# Tuning a minibinder against a DUF3224 protein

The target is a DUF3224 domain-containing protein from Gammaproteobacteria.

Target sequence: MTVKGTFDVDLSPQNDKNTPAGRMLIEKKYTGAMVGLGLGQMISKHTDNGVAVYFAIEEFVGCVDEKDGSFTLLHQGKMSAEEQSLEISILAGSGSGALTNICGNMRIIQQDGKHHYELDYQLSLLV

Starting binder: QEEEEEEEEEYLEEMAKFLEKFLARLEKKMKKKGKKLTKKKIEEILDRFSDFFVHAYNYLEEKRKRQ

In silico complex, binder last:
Amino acid sequence: MTVKGTFDVDLSPQNDKNTPAGRMLIEKKYTGAMVGLGLGQMISKHTDNGVAVYFAIEEFVGCVDEKDGSFTLLHQGKMSAEEQSLEISILAGSGSGALTNICGNMRIIQQDGKHHYELDYQLSLLV
Amino acid sequence: QEEEEEEEEEYLEEMAKFLEKFLARLEKKMKKKGKKLTKKKIEEILDRFSDFFVHAYNYLEEKRKRQ
């Protein structure tokens, strides 16, 4: 199933002394087919040669198509002259409630000054 | 609080510094292929990750206009 909506995001830098990577807290508010909150952390590394990598673990709590539950999203982003990619996947086995068997992927699209998402997801047939 | 604003500005400056280097390398690569790196393309690339990066790009552009 593919569903759509928007989210607001707030990134809060954290002061971790003597670490090779930066860290940010992620707070998202989802609307549309997903209604709820995303809370997570991002670690990142930026180089003097214009290369960066981003990893994040985000937990969504709320509902998807009016099904209540929670699940974990994994983010991996790369930014360089050769590659500008962002992969977001649902961690299989992380679901709860009506979303217990959720799996899939998310895409993010910036449009009209808003963060749009598309969630491609599946639930177990035994549910 | 003023401490939170100073931390955000410090991160904004660090991101703008990174973006300057990233965009310079991307522009050089695109020029070798006969392509131009437009503002629209820059915003499309950055928006994919977060509007914070677009904000940092706008900050970089404002600094360039003053110097």

Every structure and binding effect here is a computer prediction, not a measurement.

## 1. Are F18H, L46G, R48T and D51L likely to make the binder stickier?

Prediction: No, likely far less sticky.

In the starting binder, F18 rests on target H46, G50, V51, A52 and M79, while L46 touches target M79. Binder R48 and D51 hydrogen-bond to the target's Q84 backbone and H115, respectively. The mutant cannot be placed reliably. Lost hydrophobic packing and a helix-loosening glycine are both plausible causes.

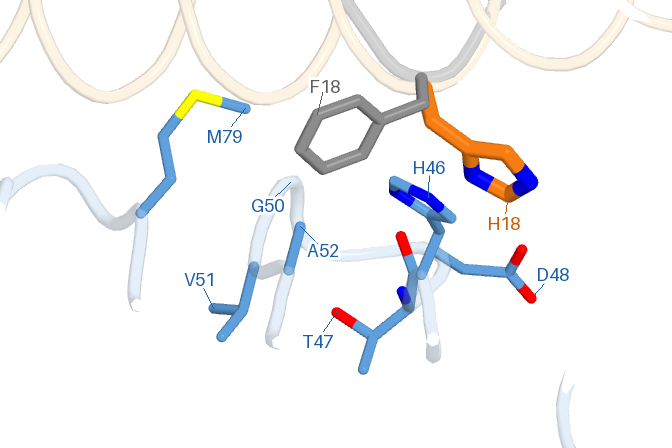
F18H near target H46, V51 and M79, with the old side chain gray, the new one orange and target residues blue. Each close-up shows one of several predicted models, with close polar atoms joined by dashes; only those that persist from model to model count as bonds in the text.

## 2. Should we expect E8K and F53L to leave binding intact, or change it?

Prediction: Change it, for the better.

Binder E8 has no steady partner, whereas K8 forms a salt bridge with target D10 and touches P13. At binder position 53, phenylalanine on target Y54 gives way to leucine on M79, and the binder shifts. Charge pairing, a better fit or both may help. Both mutations carry forward.

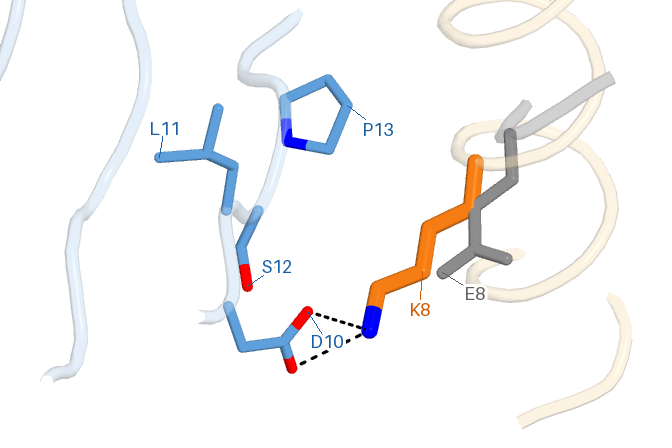
E8K beside target D10 and P13.

## 3. Do E7A, K8L, F49H and H55G help or hurt?

Prediction: They help.

Binder H49 keeps much of phenylalanine's packing, against target Y54, M79, S85 and L86, and adds hydrogen bonds to Y54 and the Q84 backbone. A ring that both packs and bonds seems to suit this site.

Binder L8 stays on target P13 without the salt bridge. Binder position 7 still only grazes that proline, and position 55 still has no steady partner. All four mutations join the best design so far.

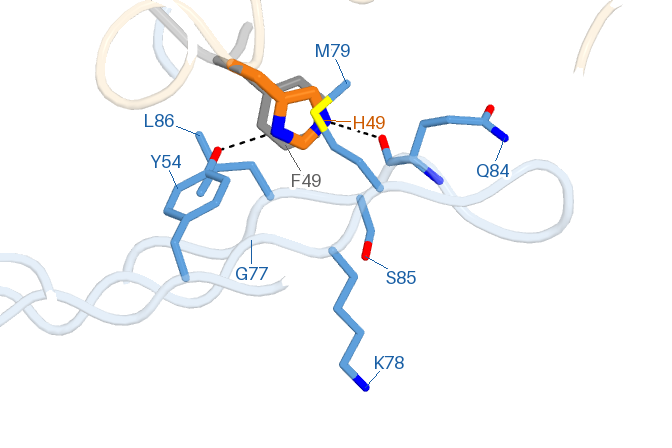
F49H among target Y54, M79, Q84 and L86.

## 4. What's the effect of R25A and D47S on binding?

Prediction: Neutral.

Alanine gives up binder R25's hydrogen bond to the target N49 backbone. Binder S47 trades packing on target Q110 for a bond between their backbones, while binder R48 and H49 lose their bonds to target Q84. These changes may offset each other, and neither mutation is kept.

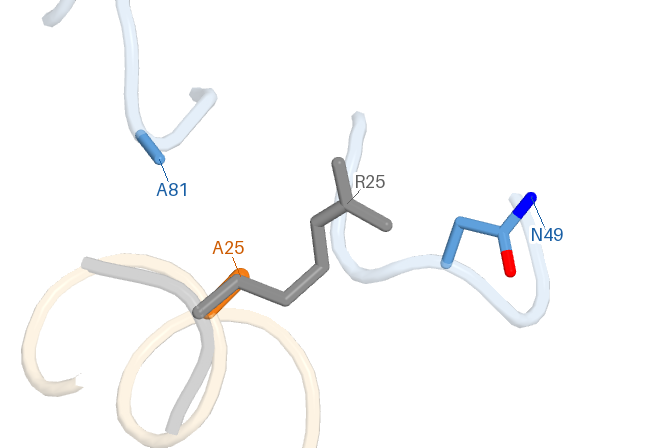
R25A near target N49 and A81.

## 5. What's the binding verdict on F22T and D47S?

Prediction: Unfavorable, with much weaker binding expected.

Binder F22 lies across target G50, M79, S80 and Q84, a surface that small, polar threonine probably cannot cover. No dependable complex emerges. Since D47S, next to target Q110, is tolerated in trial 4, the missing ring is the likelier cause.

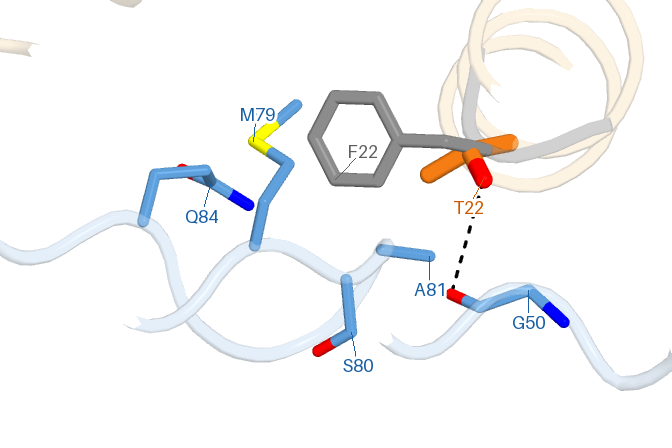
F22T against target G50, M79, S80 and Q84.

## 6. Is it true that K29R and D47S would leave binding unaffected?

Prediction: No, binding would be expected to drop sharply.

Binder R29 preserves lysine's packing on target A81 and E82 and its salt bridge to E82. Binder S47 again bonds to the target Q110 backbone. Elsewhere, binder M15 leaves target H46, and binder R48 leaves target Q84 and L86. Those R48 losses also occur in trial 4, so the contacts don't explain such a large drop.

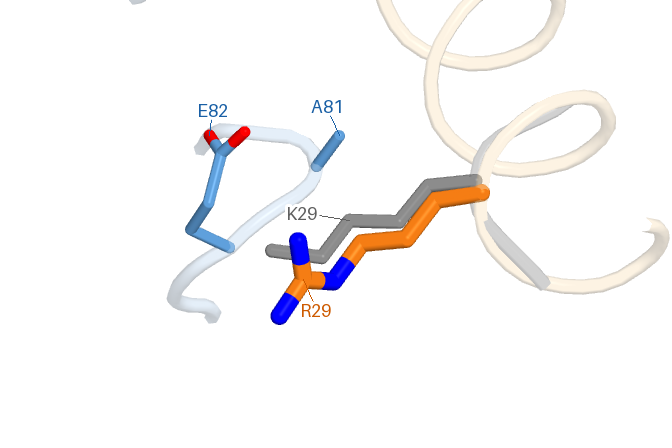
K29R beside target A81 and E82.

## 7. Are F18H, K29R and D47Q likely to make the binder stickier?

Prediction: No, likely much less sticky.

The modelled placement is too uncertain to show what becomes of the contacts with target E82 and Q110. As in trial 1, polar histidine replaces binder F18 on the largely hydrophobic patch around target V51, A52 and M79. That makes F18H a suspect, though it is not tested alone.

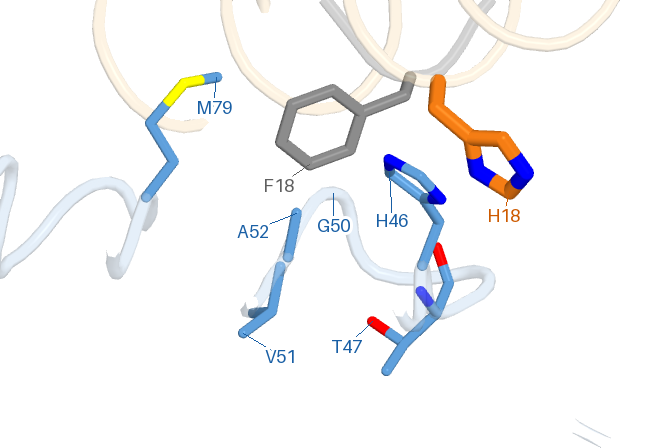
F18H facing target H46, V51, A52 and M79.

## 8. Should we expect K29R and V54E to leave binding intact, or change it?

Prediction: Leave it intact.

Binder R29 maintains the salt bridge to target E82. In the binder's loop, E54 keeps valine's contact with target L11, reaches V9 and hydrogen-bonds to H115. However, binder D51 now sits near target E58, and repulsion between these acids may cancel any gain. The pair is set aside.

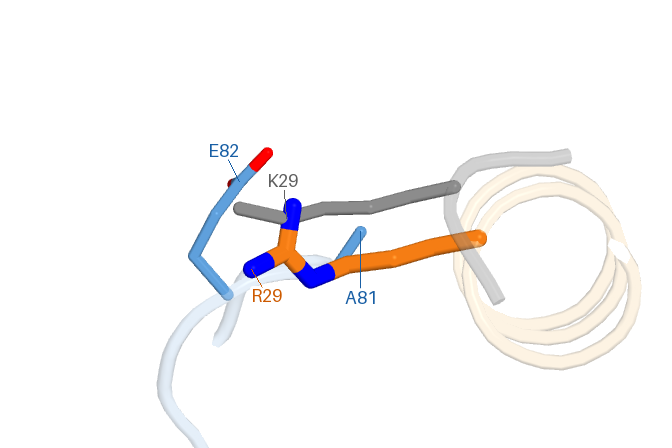
K29R next to target A81 and E82.

## 9. Do I45R, D47N and V54F help or hurt?

Prediction: Neither.

Binder R45 hydrogen-bonds to target Q84, where isoleucine simply packs. Binder N47 adds bonds to the target Q110 backbone, and binder F54 covers target V9 as well as L11. Meanwhile, binder K29 loses its salt bridge to target E82. The exchange appears to break even, and nothing is kept.

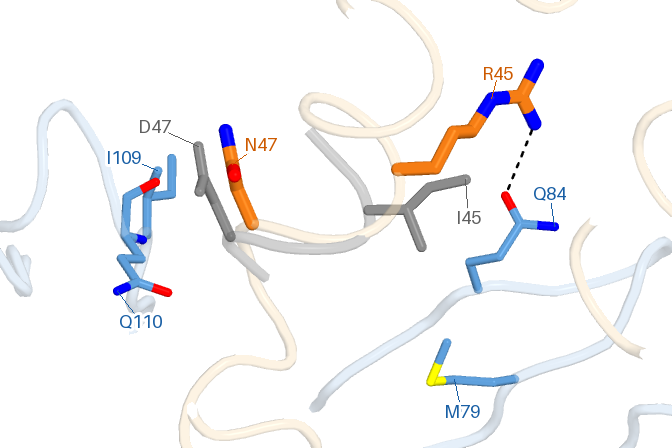
D47N and I45R near target Q84, I109 and Q110.

## 10. How do K21R, D47N, H49F and L53F affect binding?

Prediction: Negatively, by a wide margin.

Binder R21 retains the salt bridge to target D48, and binder N47 and F53 still touch target Q110 and M79, respectively. The clearest change is at binder position 49, where phenylalanine packs but lacks histidine's hydrogen bonds to target Y54 and Q84. That loss may matter, as may the extra bulk of L53F.

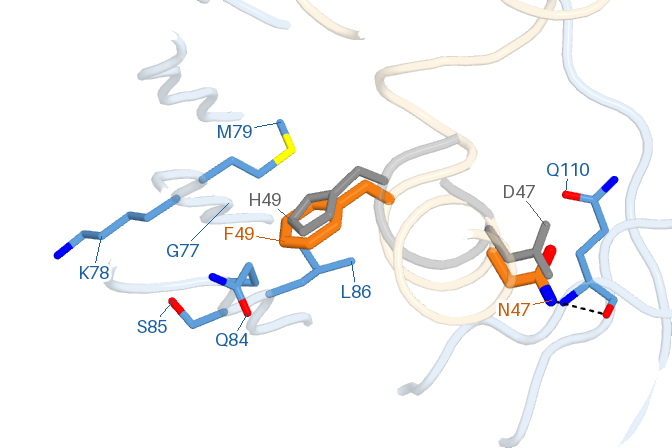
H49F and D47N with target M79, Q84, L86 and Q110.

## 11. What's the binding verdict on F22Y, R48D, H49R and F52W?

Prediction: Unfavorable, with far weaker modelled binding.

Binder F22, H49 and F52 all press on target M79, and F52 also meets target M42, S44, A52 and Y54. Enlarging all three may overcrowd this cluster, while R48D reverses a charge beside target Q84 and L86. The mutant has no trustworthy bound structure to separate these possibilities.

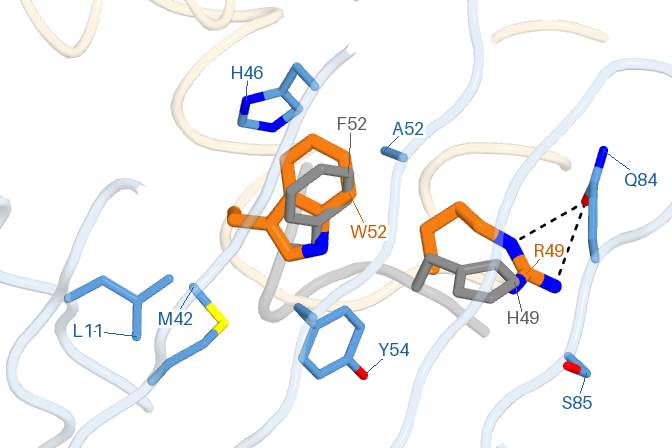
H49R and F52W among target M42, A52, Y54 and Q84.

## 12. Is it true that S50N and V54W would leave binding unaffected?

Prediction: No, computed binding would fall steeply.

Binder S50 only brushes target I108, Q110 and H115, but asparagine sits against target Y54 instead. At binder position 54, valine's contact with target L11 gives way to tryptophan on Q110. Binder F18 also loses target M79. These changed partners suggest that the larger side chains push the binder out of position.

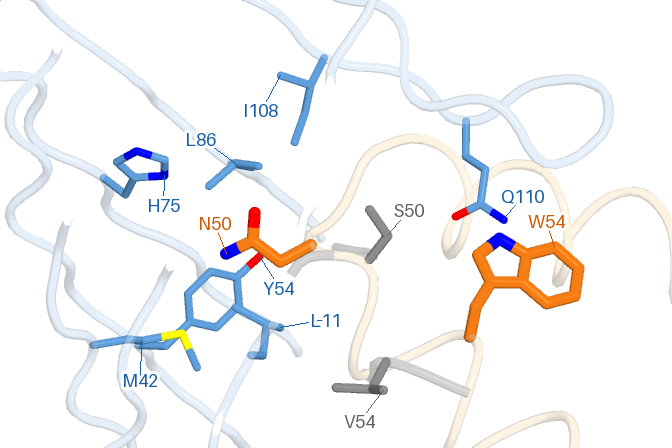
S50N and V54W with target L11, Y54 and Q110.

## 13. Are Y11F, R48M and S50A likely to make the binder stickier?

Prediction: No, likely less sticky.

Binder F11 sits on target P13 and M24 as tyrosine does, and binder A50 remains peripheral. Binder M48 packs against target S85 and L86, but both it and binder H49 now lack hydrogen bonds to the target Q84 backbone. That could contribute, although trial 4 loses the same bonds at no net cost.

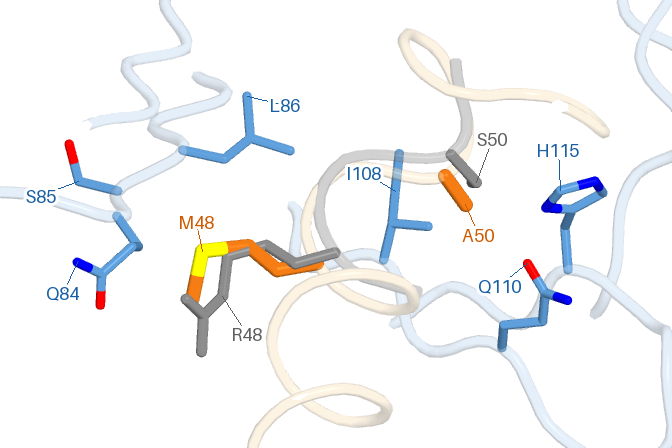
R48M and S50A near target Q84, L86, Q110 and H115.

## 14. Should we expect Y11R and V54M to leave binding intact, or change it?

Prediction: Leave it intact.

Arginine's long stem can pack much as a ring does, and binder R11 keeps target P13 and M24 while hydrogen-bonding to S44. Binder M54 extends from target L11 to P13 and M24. These positions seem tolerant, but the added contacts bring no predicted benefit, and neither mutation is kept.

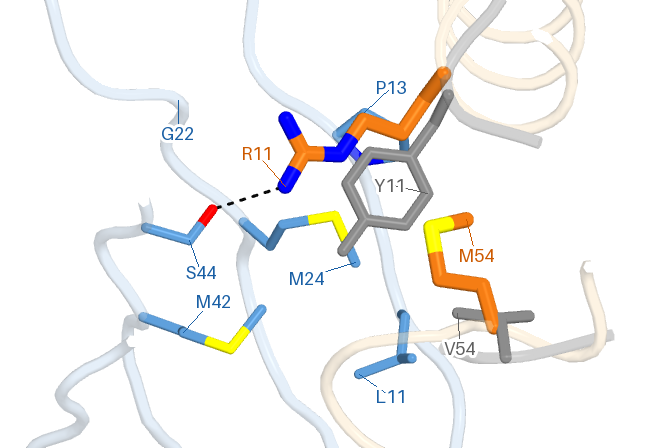
Y11R and V54M around target L11, P13, M24 and S44.

## 15. Do E10A, L12V and K29R help or hurt?

Prediction: They help.

Binder positions 10 and 12 have no steady target partner before or after, and R29 repeats lysine's contacts with target A81 and E82. Elsewhere, binder E14 now meets target H46, and binder R48 meets target S85. The mutated residues' contacts don't explain the gain, which may come from subtle repositioning. All three mutations enter the best design so far.

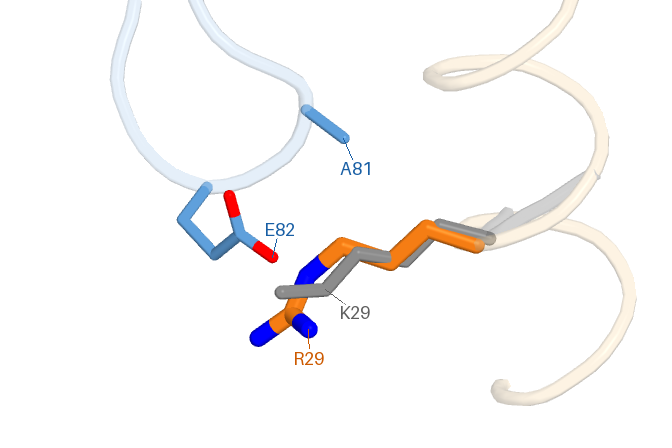
K29R alongside target A81 and E82.

## 16. What's the effect of L8E, R25A, R29K and L53F on binding?

Prediction: Negative, and strongly so.

Binder E8, K29 and F53 keep the existing contacts with target P13, E82 and M79, respectively, while binder A25 nearly lets go of target N49. Binder F18 also loses target M79. With L53F appearing in trial 10 too, crowding around that methionine is plausible. So is repulsion between binder E8 and target D10.

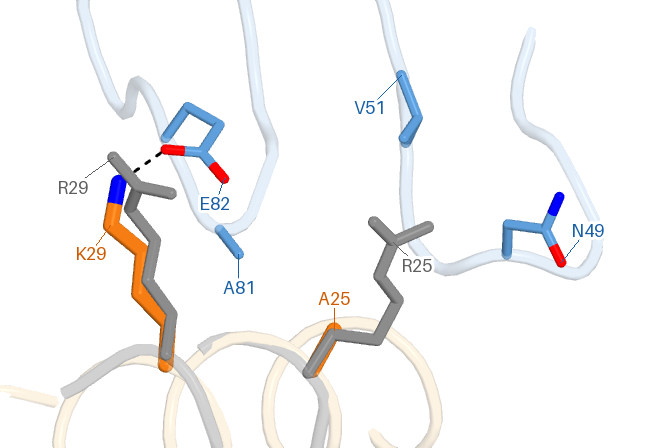
R29K and R25A near target N49, A81 and E82.

## 17. What's the binding verdict on R48M, V54E and E61L?

Prediction: Unfavorable, with weaker binding expected.

Binder M48 keeps arginine's packing on target S85 and L86 but loses its hydrogen bond to the Q84 backbone. Binder E54 stays on target L11, and binder position 61, in the third helix, has no steady contact either way. V54E is tolerated in trial 8 and R48M recurs from trial 13, so suspicion falls on the methionine.

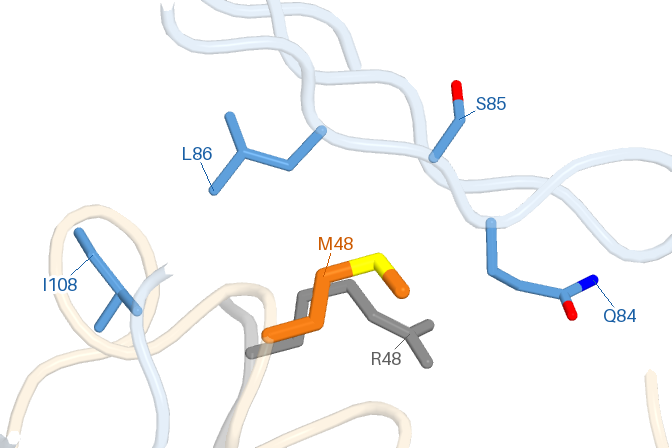
R48M beside target Q84, S85 and L86.

## 18. Is it true that R29H and H49T would leave binding unaffected?

Prediction: No, modelled binding would drop a long way.

No reliable bound arrangement emerges. Shorter, mostly neutral histidine is probably a poor substitute for binder R29 in the salt bridge to target E82. Threonine likewise lacks the ring and reach that let binder H49 pack against target M79 and L86 while bonding to Y54. Either loss could be responsible.

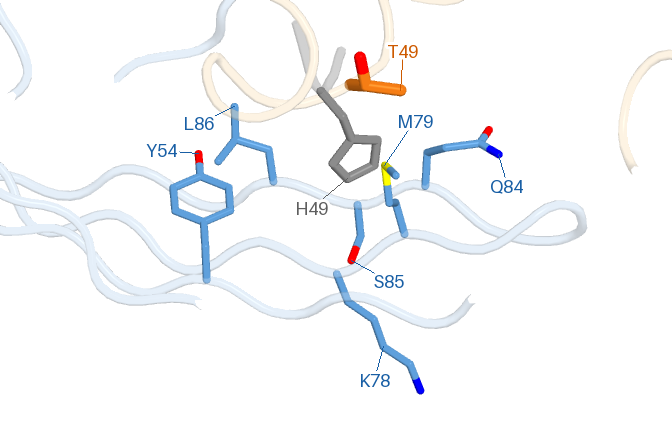
H49T among target Y54, M79, S85 and L86.

## What this target wants

The best design overall comes from trial 15, and its predicted binding is far better than the starting binder's. It carries E7A, E8L, E10A, L12V, K29R, F49H, F53L and H55G.

Final binder: QEEEEEALEAYVEEMAKFLEKFLARLEKRMKKKGKKLTKKKIEEILDRHSDFLVGAYNYLEEKRKRQ

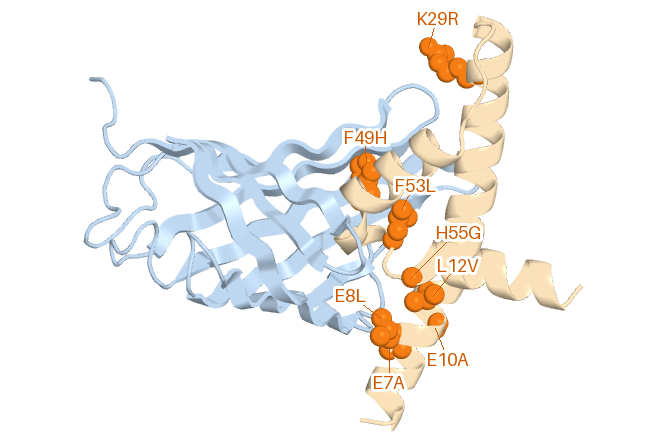
The final complex, with the target pale blue, the binder pale orange and side chains that differ from the start as orange spheres.

The predictions favor a hydrophobic cluster around target M79, made of binder F18 and F22 on the first helix and F52 and L53 on the second. Beside it, they favor histidine at binder position 49, which packs while hydrogen-bonding to target Y54.

Around that core, the favored binder uses R48 to bond to the target Q84 backbone. Long, positive side chains at binder positions 21 and 29 pair with target D48 and E82, and binder L8 and Y11 cover target P13. Binder positions 11 and 54 appear to accept varied chemistry, though extra contacts there bring no clear gain.

Because the mutations come in groups, individual preferences remain inferences. Still, the predictions argue against polar replacements for binder F18 or F22, giving up R48 or H49, restoring phenylalanine at 53, and enlarging several core side chains, or positions 50 and 54, together.